Researcher: How can a nanobody cover exposed hydrophobic strands while also satisfying the charges and backbone groups around them? That is the problem at this site on UPF0102 protein SAMN04489806_3267, from Actinomycetes.

The target is: MQASTSTREFGARGEQLAADYLTGSGYEIVERNWRCPHGEIDIIARRGDTVVFVEVKTRSGIGFGHPFEAVTRDKVRRLRRLVGAWCAQTAPRPRRMRIDVIGILWPPDGEPALEHLKQVG

The starting nanobody is: DVQLVESGGGLVQAGGSLRLSCAASGFISGGSYTYWGRQAPGKGREWVSGIWHGSGNTAYAKSVKGRFTISRDNAKNTLYLQMNNLKPEDTALYYCARIDYVLNGGVYWGQGTQVTVSS

This is the structural model for those sequences.
């Protein structure tokens, strides 16, 4: 229970860092943690005519790695479905759309290292 | 598939220097983060230093900042860790690892290279 709460707090800290980074970089946060039956989009932001769908991935750098996933196309397809679901519920449709990843390495004893990976999808 | 092979470990006296290498095979995307970790006997793993493949941005654990320098040679697909002013508490198995943030966080590990610092 305590470990589960700490993991959730760790992820939330990473997401907040990403939101602050985006705001500081001139993006407007449209929505966070948007959900539908098929999943969640971590951050939806806007800059000019472009709506950007951002997945935030935070790692401590001291955990055990996950097995390499052989089917990466399914993950991309799932994210595209989530974007489609969001578009169906939102009007007017954005002129441009982009999928980004913000990767964060945040060790327990150190400063976070953040990289904004644009147009990954 | 990605393989990571560390080298350059050994026995060194306190105050000395070593340079570790991590040779990577396979494709490395711009969304990759490659790092050094270490594990001393009876202790958990400790992150040491890392570098973003795309931007080249680096980061260091507080315990090694100012003494260790991470770098890369993209032509050789190799990551380096220059370790100066070594202390006995730096004794550990040093391993390199890679996270692919774009492909959903797959992590690849090397087998490690032993560094032993004598007083």
């Amino acid at each position: 229970m305590q470990a589960s709460t700490s993991t959730r707090e760790f992820g939330a800290r990473g997401e907040q860092l990403a939101a602050d980074y985006l705001t500081g970089s001139g993006y407007e946060i449209v929505e966070r943690n948007w959900r539908c039956p098929h999943g969640e989009i971590d951050i939806i932001a806007r800059r000019g005519d472009t709506v950007v769908f951002v997945e935030v991935k935070t790692r401590s750098g001291i955990g055990f790695g996950h097995p390499f996933e052989a089917v990466t196309r399914d993950k991309v397809r799932r994210l595209r479905r989530l974007v489609g679901a969001w578009c169906a519920q939102t009007a007017p449709r954005p002129r441009r759309m982009r999928i980004d990843v913000i990767g964060i390495l945040w060790p327990p004893d150190g400063e976070p290292a953040l990289e904004h990976l644009k147009q990954v999808g | 598939d990605v393989q990571l092979v560390e080298s350059g470990g050994g026995l060194v006296q306190a105050g000395g220097s070593l340079r570790l290498s991590c040779a990577a095979s396979g494709f490395i995307s711009g969304g990759s983060y490659t790092y050094w970790g270490r594990q001393a006997p009876g202790k958990g793993r400790e992150w040491v230093s890392g570098i973003w493949h795309g931007s080249g941005n680096t980061a260091y654990a507080k315990s090694v900042k100012g003494r260790f320098t991470i770098s890369r040679d993209n032509a050789k697909n190799t990551l380096y860790l220059q370790m100066n002013n070594l202390k006995p508490e730096d004794t550990a198995l040093y391993y390199c690892a890679r996270i692919d943030y774009v492909l959903n966080g797959g992590v690849y590990w090397g087998q490690g290279t032993q560094v032993t610092v004598s007083s």

Modeller: Every structure and binding effect here is computed, not measured. Numbering is sequential along each chain, with no antibody scheme.

Researcher: The first trial is Gly30→Arg/Leu103→Phe. Binder Gly30, in CDR1, grazes target Leu117, and Leu103, in CDR3, grazes target Thr72. What happens?

Modeller: Predicted binding is improved, making this the running best. Arg30 hydrogen-bonds to the target backbone at Lys118 and Gln119, while Phe103 lies against target Arg73 and Val120. Either could account for the gain.

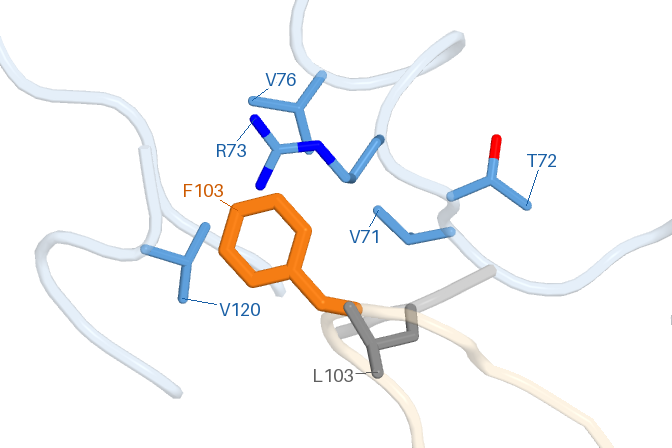
Leu103→Phe, with the old side chain gray, the new one orange, and target residues including Arg73 and Val120 blue. Only one of the repeated predictions is pictured each time, with dashes for its possible hydrogen bonds; only those that persist from model to model count as bonds in the text.

Researcher: What about Arg30→Met/Trp52→Ile? Arg30 makes those backbone bonds, and Trp52 in CDR2 covers target Gly103, Ala113, Leu114 and Glu115.

Modeller: Predicted affinity falls sharply, and no reliable pose emerges. Isoleucine may be too small to replace the broad ring, though losing the arginine could also matter.

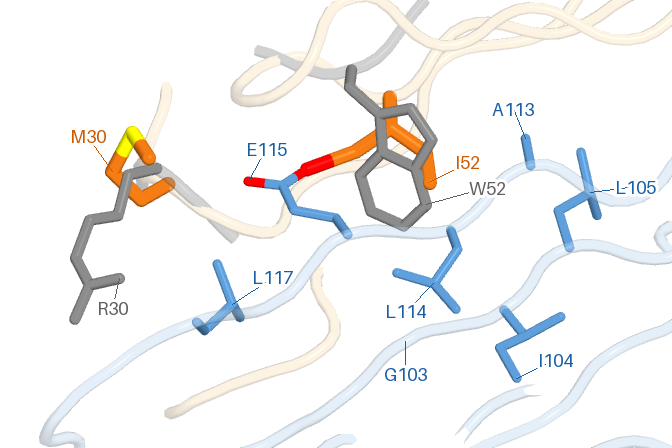
Arg30→Met/Trp52→Ile near target Gly103, Leu114, Glu115 and Leu117.

Researcher: And Tyr101→Asn? This CDR3 tyrosine contacts target Lys57, Arg59, Gly103 and Ile104, and hydrogen-bonds to the Ile104 backbone.

Modeller: Predicted binding is much weaker, with the pose uncertain. Asparagine probably can neither fill the ring's space nor reach that backbone.

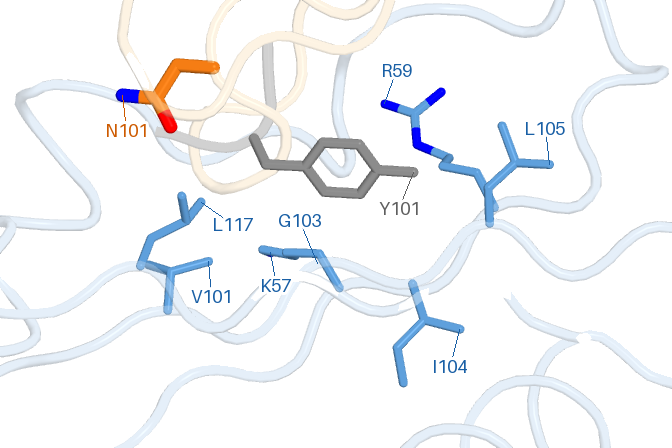
Tyr101→Asn laid onto the earlier pose, beside target Lys57, Arg59 and Ile104.

Researcher: In CDR3, Ile99 rests on target Arg59 and Gly105 brushes target Ala70. How does Ile99→Tyr/Gly105→Ile fare?

Modeller: It is expected to hurt. Tyr99 meets target Phe68 and bonds to the Glu69 backbone, while Ile105 finds no stable partner. Binder Trp52 loses target Leu114 and binder Tyr101 loses its backbone bond, suggesting that added bulk shifts the interface.

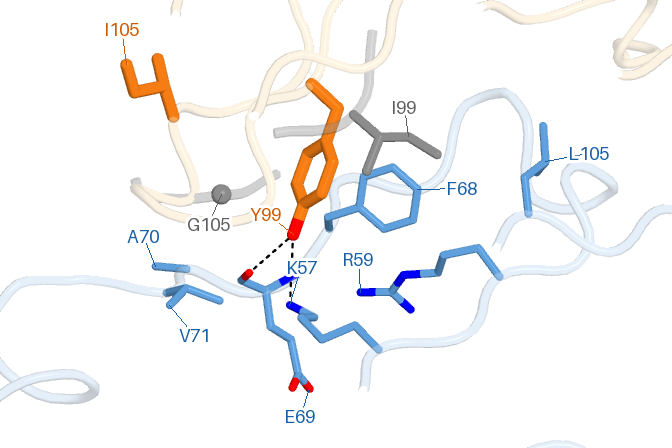
Ile99→Tyr/Gly105→Ile with target Arg59, Phe68, Glu69 and Ala70.

Researcher: Tyr35→Phe/Gly105→Asn changes that same glycine and a CDR1 tyrosine lying against target Gly61. The result?

Modeller: Predicted binding is reduced. Without a dependable pose, the missing hydroxyl cannot be separated from the loss of glycine.

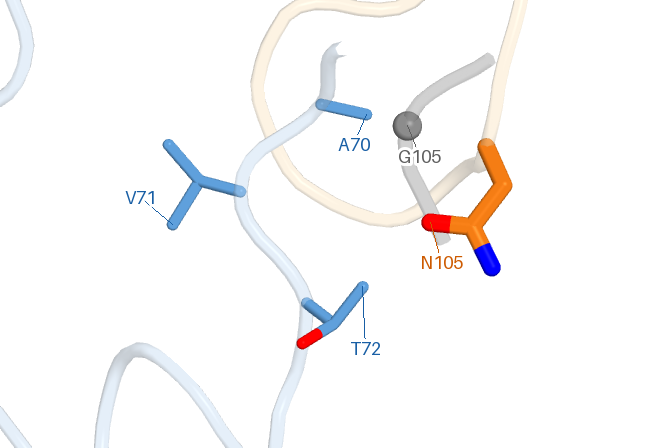
Gly105→Asn near target Ala70, Val71 and Thr72.

Researcher: Binder Gly106 also skims target Ala70. What does Gly106→Phe do?

Modeller: Predicted affinity falls, and the placement is unclear. The loop may need glycine's flexibility or lack room for a ring.

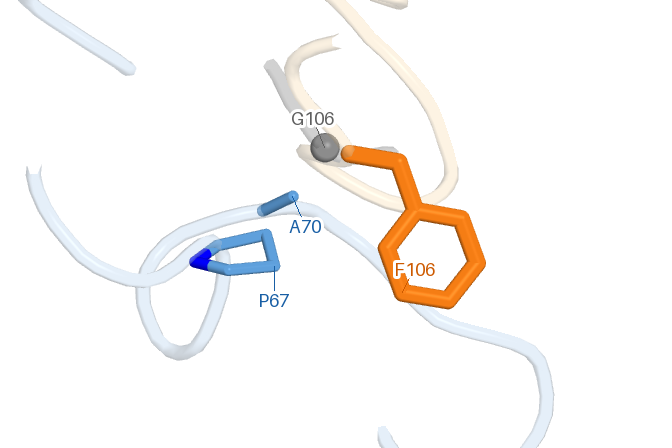
Gly106→Phe laid onto the earlier pose, near target Pro67 and Ala70.

Researcher: Take Trp52→Ile/Gly105→Leu, replacing the ring over target Leu114 and its neighbours, and the glycine near target Ala70.

Modeller: This is far inferior by the score, with no trustworthy pose. Both trials containing Ile52 suffer heavily, which points toward the tryptophan without isolating it.

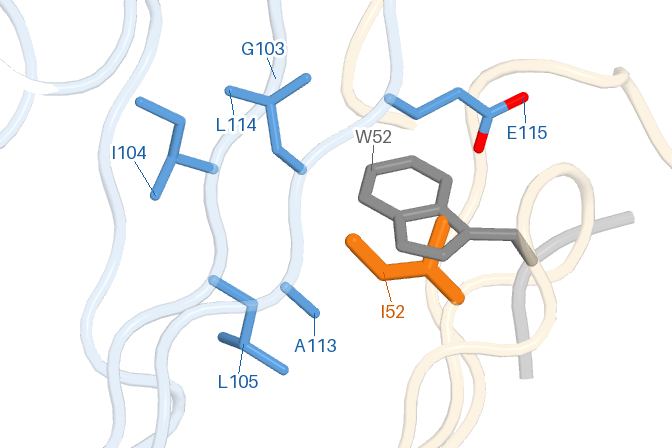
Trp52→Ile beside target Gly103, Ala113, Leu114 and Glu115.

Researcher: Trp52→Met/Asn104→Ile changes that ring again, plus a CDR3 asparagine in light contact with target Thr72. What follows?

Modeller: Predicted binding is greatly reduced, and the contacts are unresolved. Flexible methionine may be no substitute for a flat aromatic face, although Ile104 could contribute.

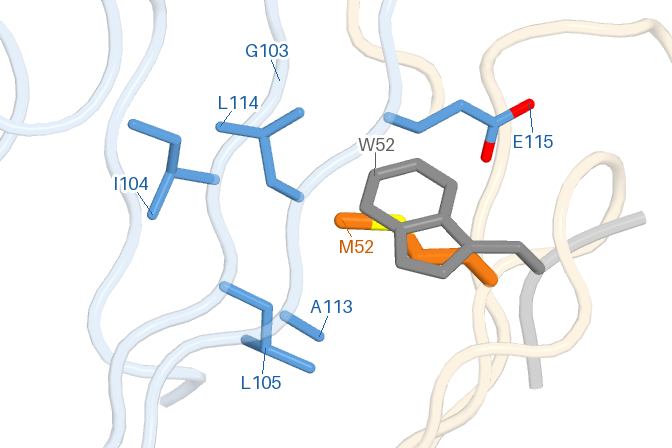
Trp52→Met beside target Gly103, Ala113, Leu114 and Glu115.

Researcher: And Tyr35→Leu/Gly105→Ile, where the tyrosine meets target Gly61 and the glycine borders target Ala70?

Modeller: Predicted binding is weaker. Leu35 has no lasting contact, and Ile105 only grazes target Val71. New contacts from binder Asn57 to target Glu115 and binder Asn104 to target Val71 apparently fail to compensate.

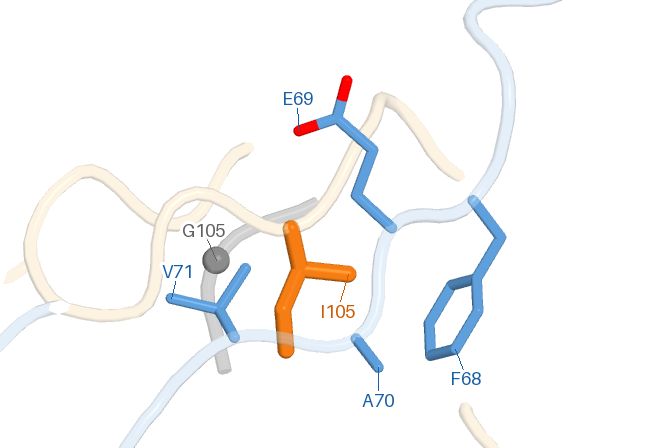
Gly105→Ile near target Phe68, Ala70 and Val71.

Researcher: How about Phe103→Tyr/Asn104→Gln? The phenylalanine sits against target Arg73 and Val120, while the asparagine just reaches target Thr72.

Modeller: Predicted binding is essentially unchanged, so the running best stays. Tyr103 makes a backbone-to-backbone hydrogen bond with target Val71, and Gln104 has no steady partner. These conservative replacements seem tolerated.

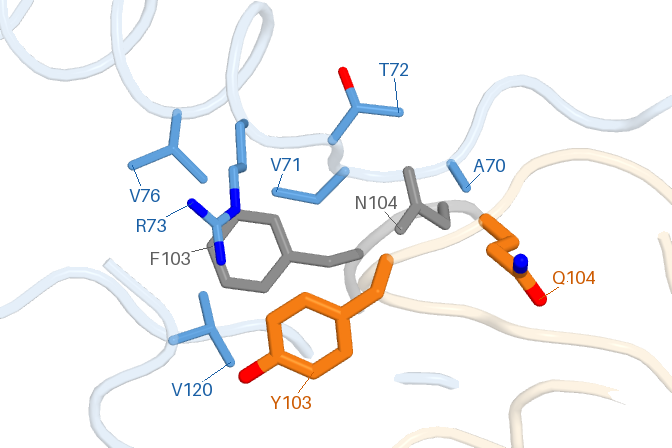
Phe103→Tyr/Asn104→Gln with target Val71, Thr72, Arg73 and Val120.

Researcher: In Asn57→His/Gly105→Glu, the CDR2 asparagine starts with only a glancing contact to target Glu115, as the glycine does to target Ala70. Any effect?

Modeller: Predicted affinity stays about level, and neither is kept. His57 hydrogen-bonds to target Glu115, while Glu105 forms salt bridges with target Lys57 and Lys75. Binder Ser55 loses its backbone bond to Glu115, and that, or the cost of stripping water from charges, may offset the gains.

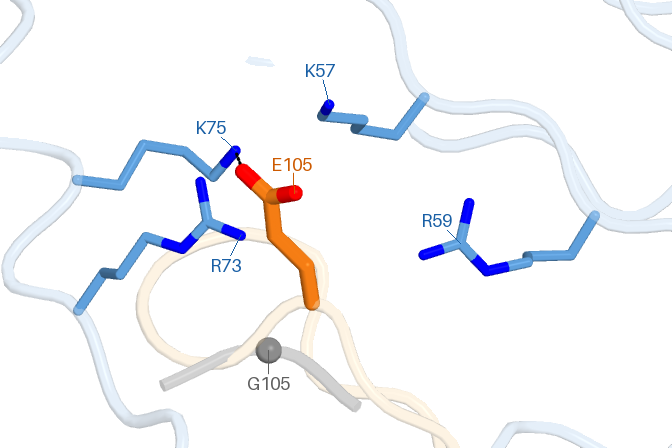
Gly105→Glu near target Lys57, Arg59 and Lys75, with the old binder laid onto the new pose.

Researcher: Consider Tyr33→Arg/Ile99→Pro. Tyr33 in CDR1 leans on target Leu105, and Ile99 on target Arg59.

Modeller: The pair is expected to hurt badly, and no pose is convincing. A charge beside leucine and a proline constraining CDR3 are both plausible causes.

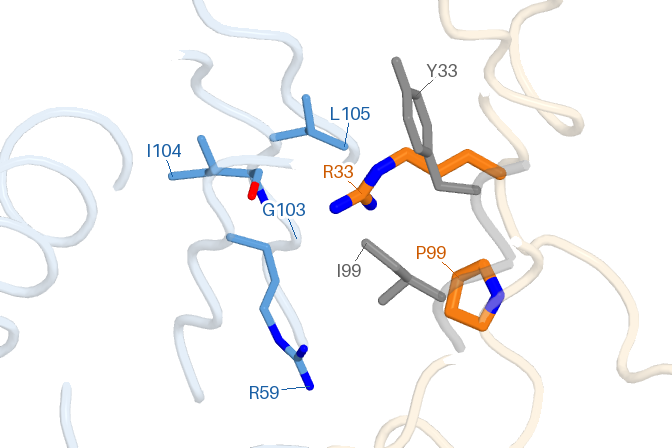
Tyr33→Arg/Ile99→Pro laid onto the earlier pose, with target Arg59 and Leu105.

Researcher: What of Val107→Glu? This CDR3 valine hardly reaches target Arg59.

Modeller: Predicted affinity rises, and Glu107 joins the running best. It forms a salt bridge with Arg59, so charge pairing likely explains the gain from this single replacement.

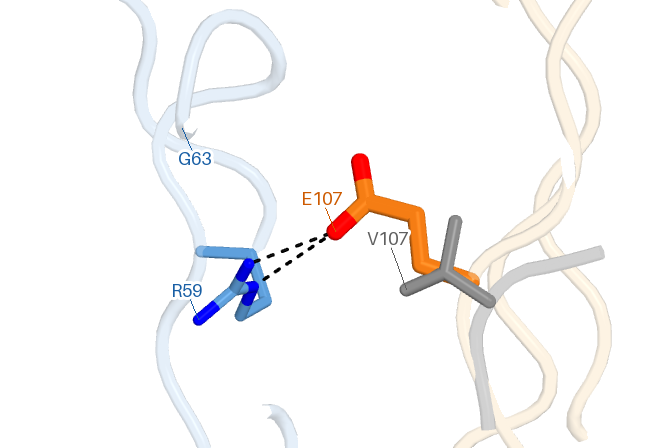
Val107→Glu with target Arg59 and Gly63.

Researcher: Next is Arg30→Val/Gly31→Met in CDR1. Arg30 now bonds to the backbone of target Lys118, and Gly31 brushes target Leu117.

Modeller: Predicted binding is stronger, and both carry forward. Val30 only skims Leu117, but Met31 spreads across target Val101, Gly103, Glu115, His116 and Leu117. Binder Val102 also gains Leu117, although binder Tyr101 loses its packing against target Ile104. Methionine covering the strands is the likeliest reason, but this trial alone cannot separate the two.

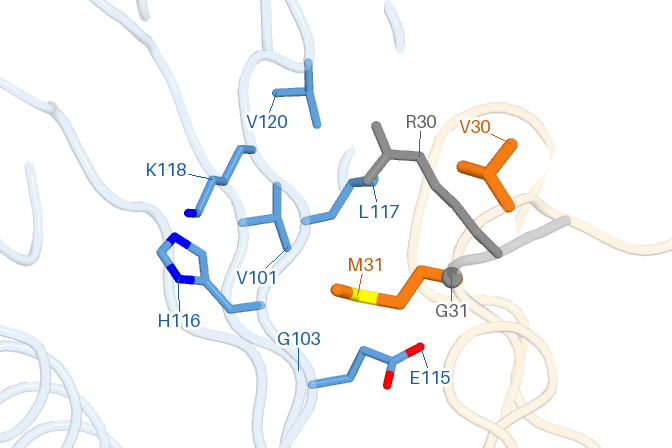
Arg30→Val/Gly31→Met with target Val101, His116, Leu117 and Lys118.

Researcher: And Phe103→Gln/Gly106→Met? Phe103 now contacts target Arg73 and pairs backbones with target Val71, while Gly106 grazes target Phe68.

Modeller: Predicted affinity falls steeply, leaving no credible pose. Losing the ring, crowding the glycine position, or both could be responsible.

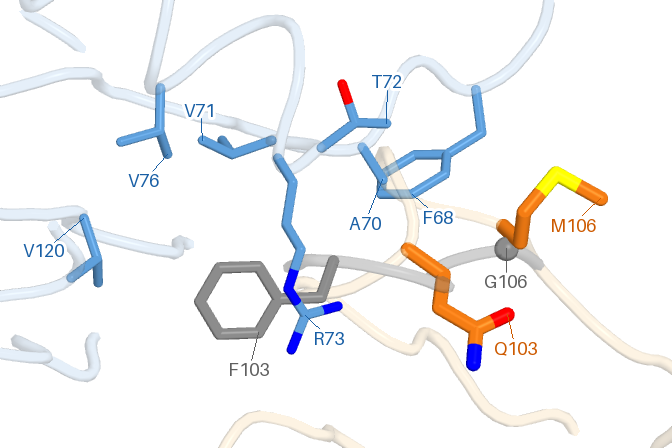
Phe103→Gln/Gly106→Met laid onto the earlier pose, near target Phe68, Val71 and Arg73.

Researcher: Ser55→Trp/Phe103→His alters the same phenylalanine and a CDR2 serine that hydrogen-bonds to target Glu115 through backbone and side chain. How does it compare?

Modeller: By the score it is far inferior, and its pose is undetermined. Tryptophan may disrupt a compact polar contact, and histidine may be too polar at 103.

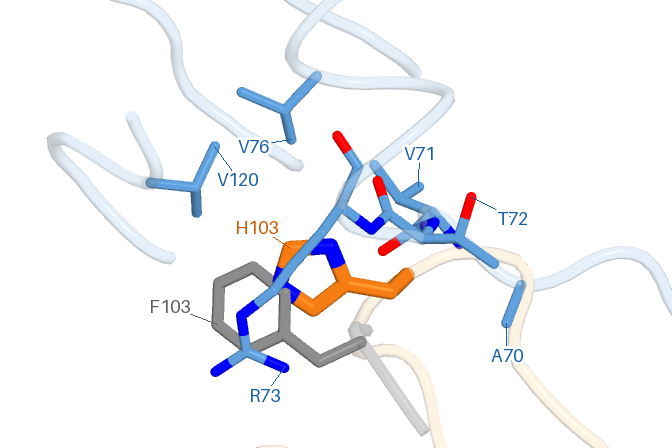
Phe103→His laid onto the earlier pose, near target Val71, Arg73 and Val120.

Researcher: Val30→Arg restores the arginine where valine lightly meets target Leu117. Does it matter?

Modeller: Predicted binding is about unchanged, so valine stays. Arg30 rests against Leu117 without evident benefit, which suggests that Met31 supplies the earlier gain.

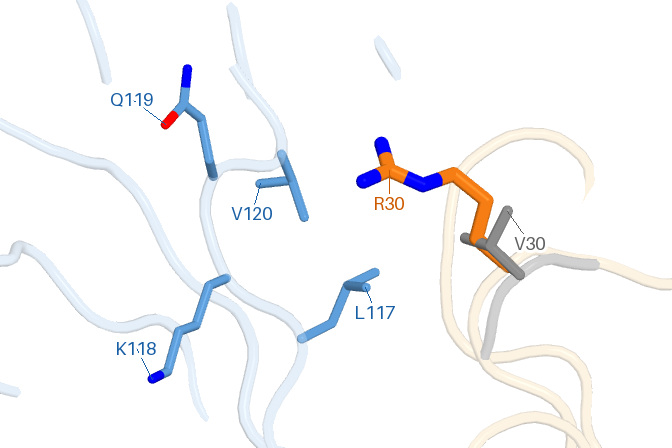
Val30→Arg beside target Leu117, Lys118 and Gln119.

Researcher: Which design ranks highest overall?

Modeller: The one with Gly30→Val/Gly31→Met/Leu103→Phe/Val107→Glu, whose predicted binding is far stronger than the start's, with a confidently modelled interface.

Its sequence is: DVQLVESGGGLVQAGGSLRLSCAASGFISVMSYTYWGRQAPGKGREWVSGIWHGSGNTAYAKSVKGRFTISRDNAKNTLYLQMNNLKPEDTALYYCARIDYVFNGGEYWGQGTQVTVSS

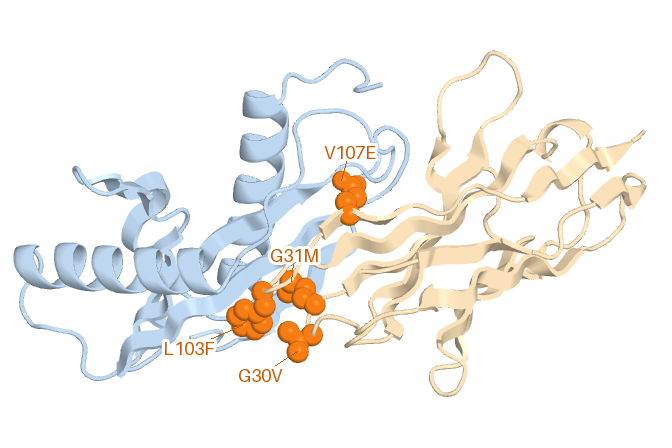
The whole final complex, with the target pale blue, the binder pale orange, and side chains that differ from the start as orange spheres.

Researcher: So what does this target want from a binder?

Modeller: The predictions favor broad side chains over the target's strands: binder Tyr101, probably Trp52, and a flexible, hydrophobic Met31. They also favor glutamate at binder position 107, opposite target Arg59, and phenylalanine or tyrosine at 103. Binder Tyr33, Tyr35, Ser55 and Ile99 seem worth keeping, though that evidence comes from paired replacements, while position 30 accepts valine or arginine. They argue against shrinking the central aromatics, against bulk at 106, and more tentatively against large hydrophobic side chains at 105. Added polar contacts alone do not guarantee better predicted binding, especially when existing ones are lost.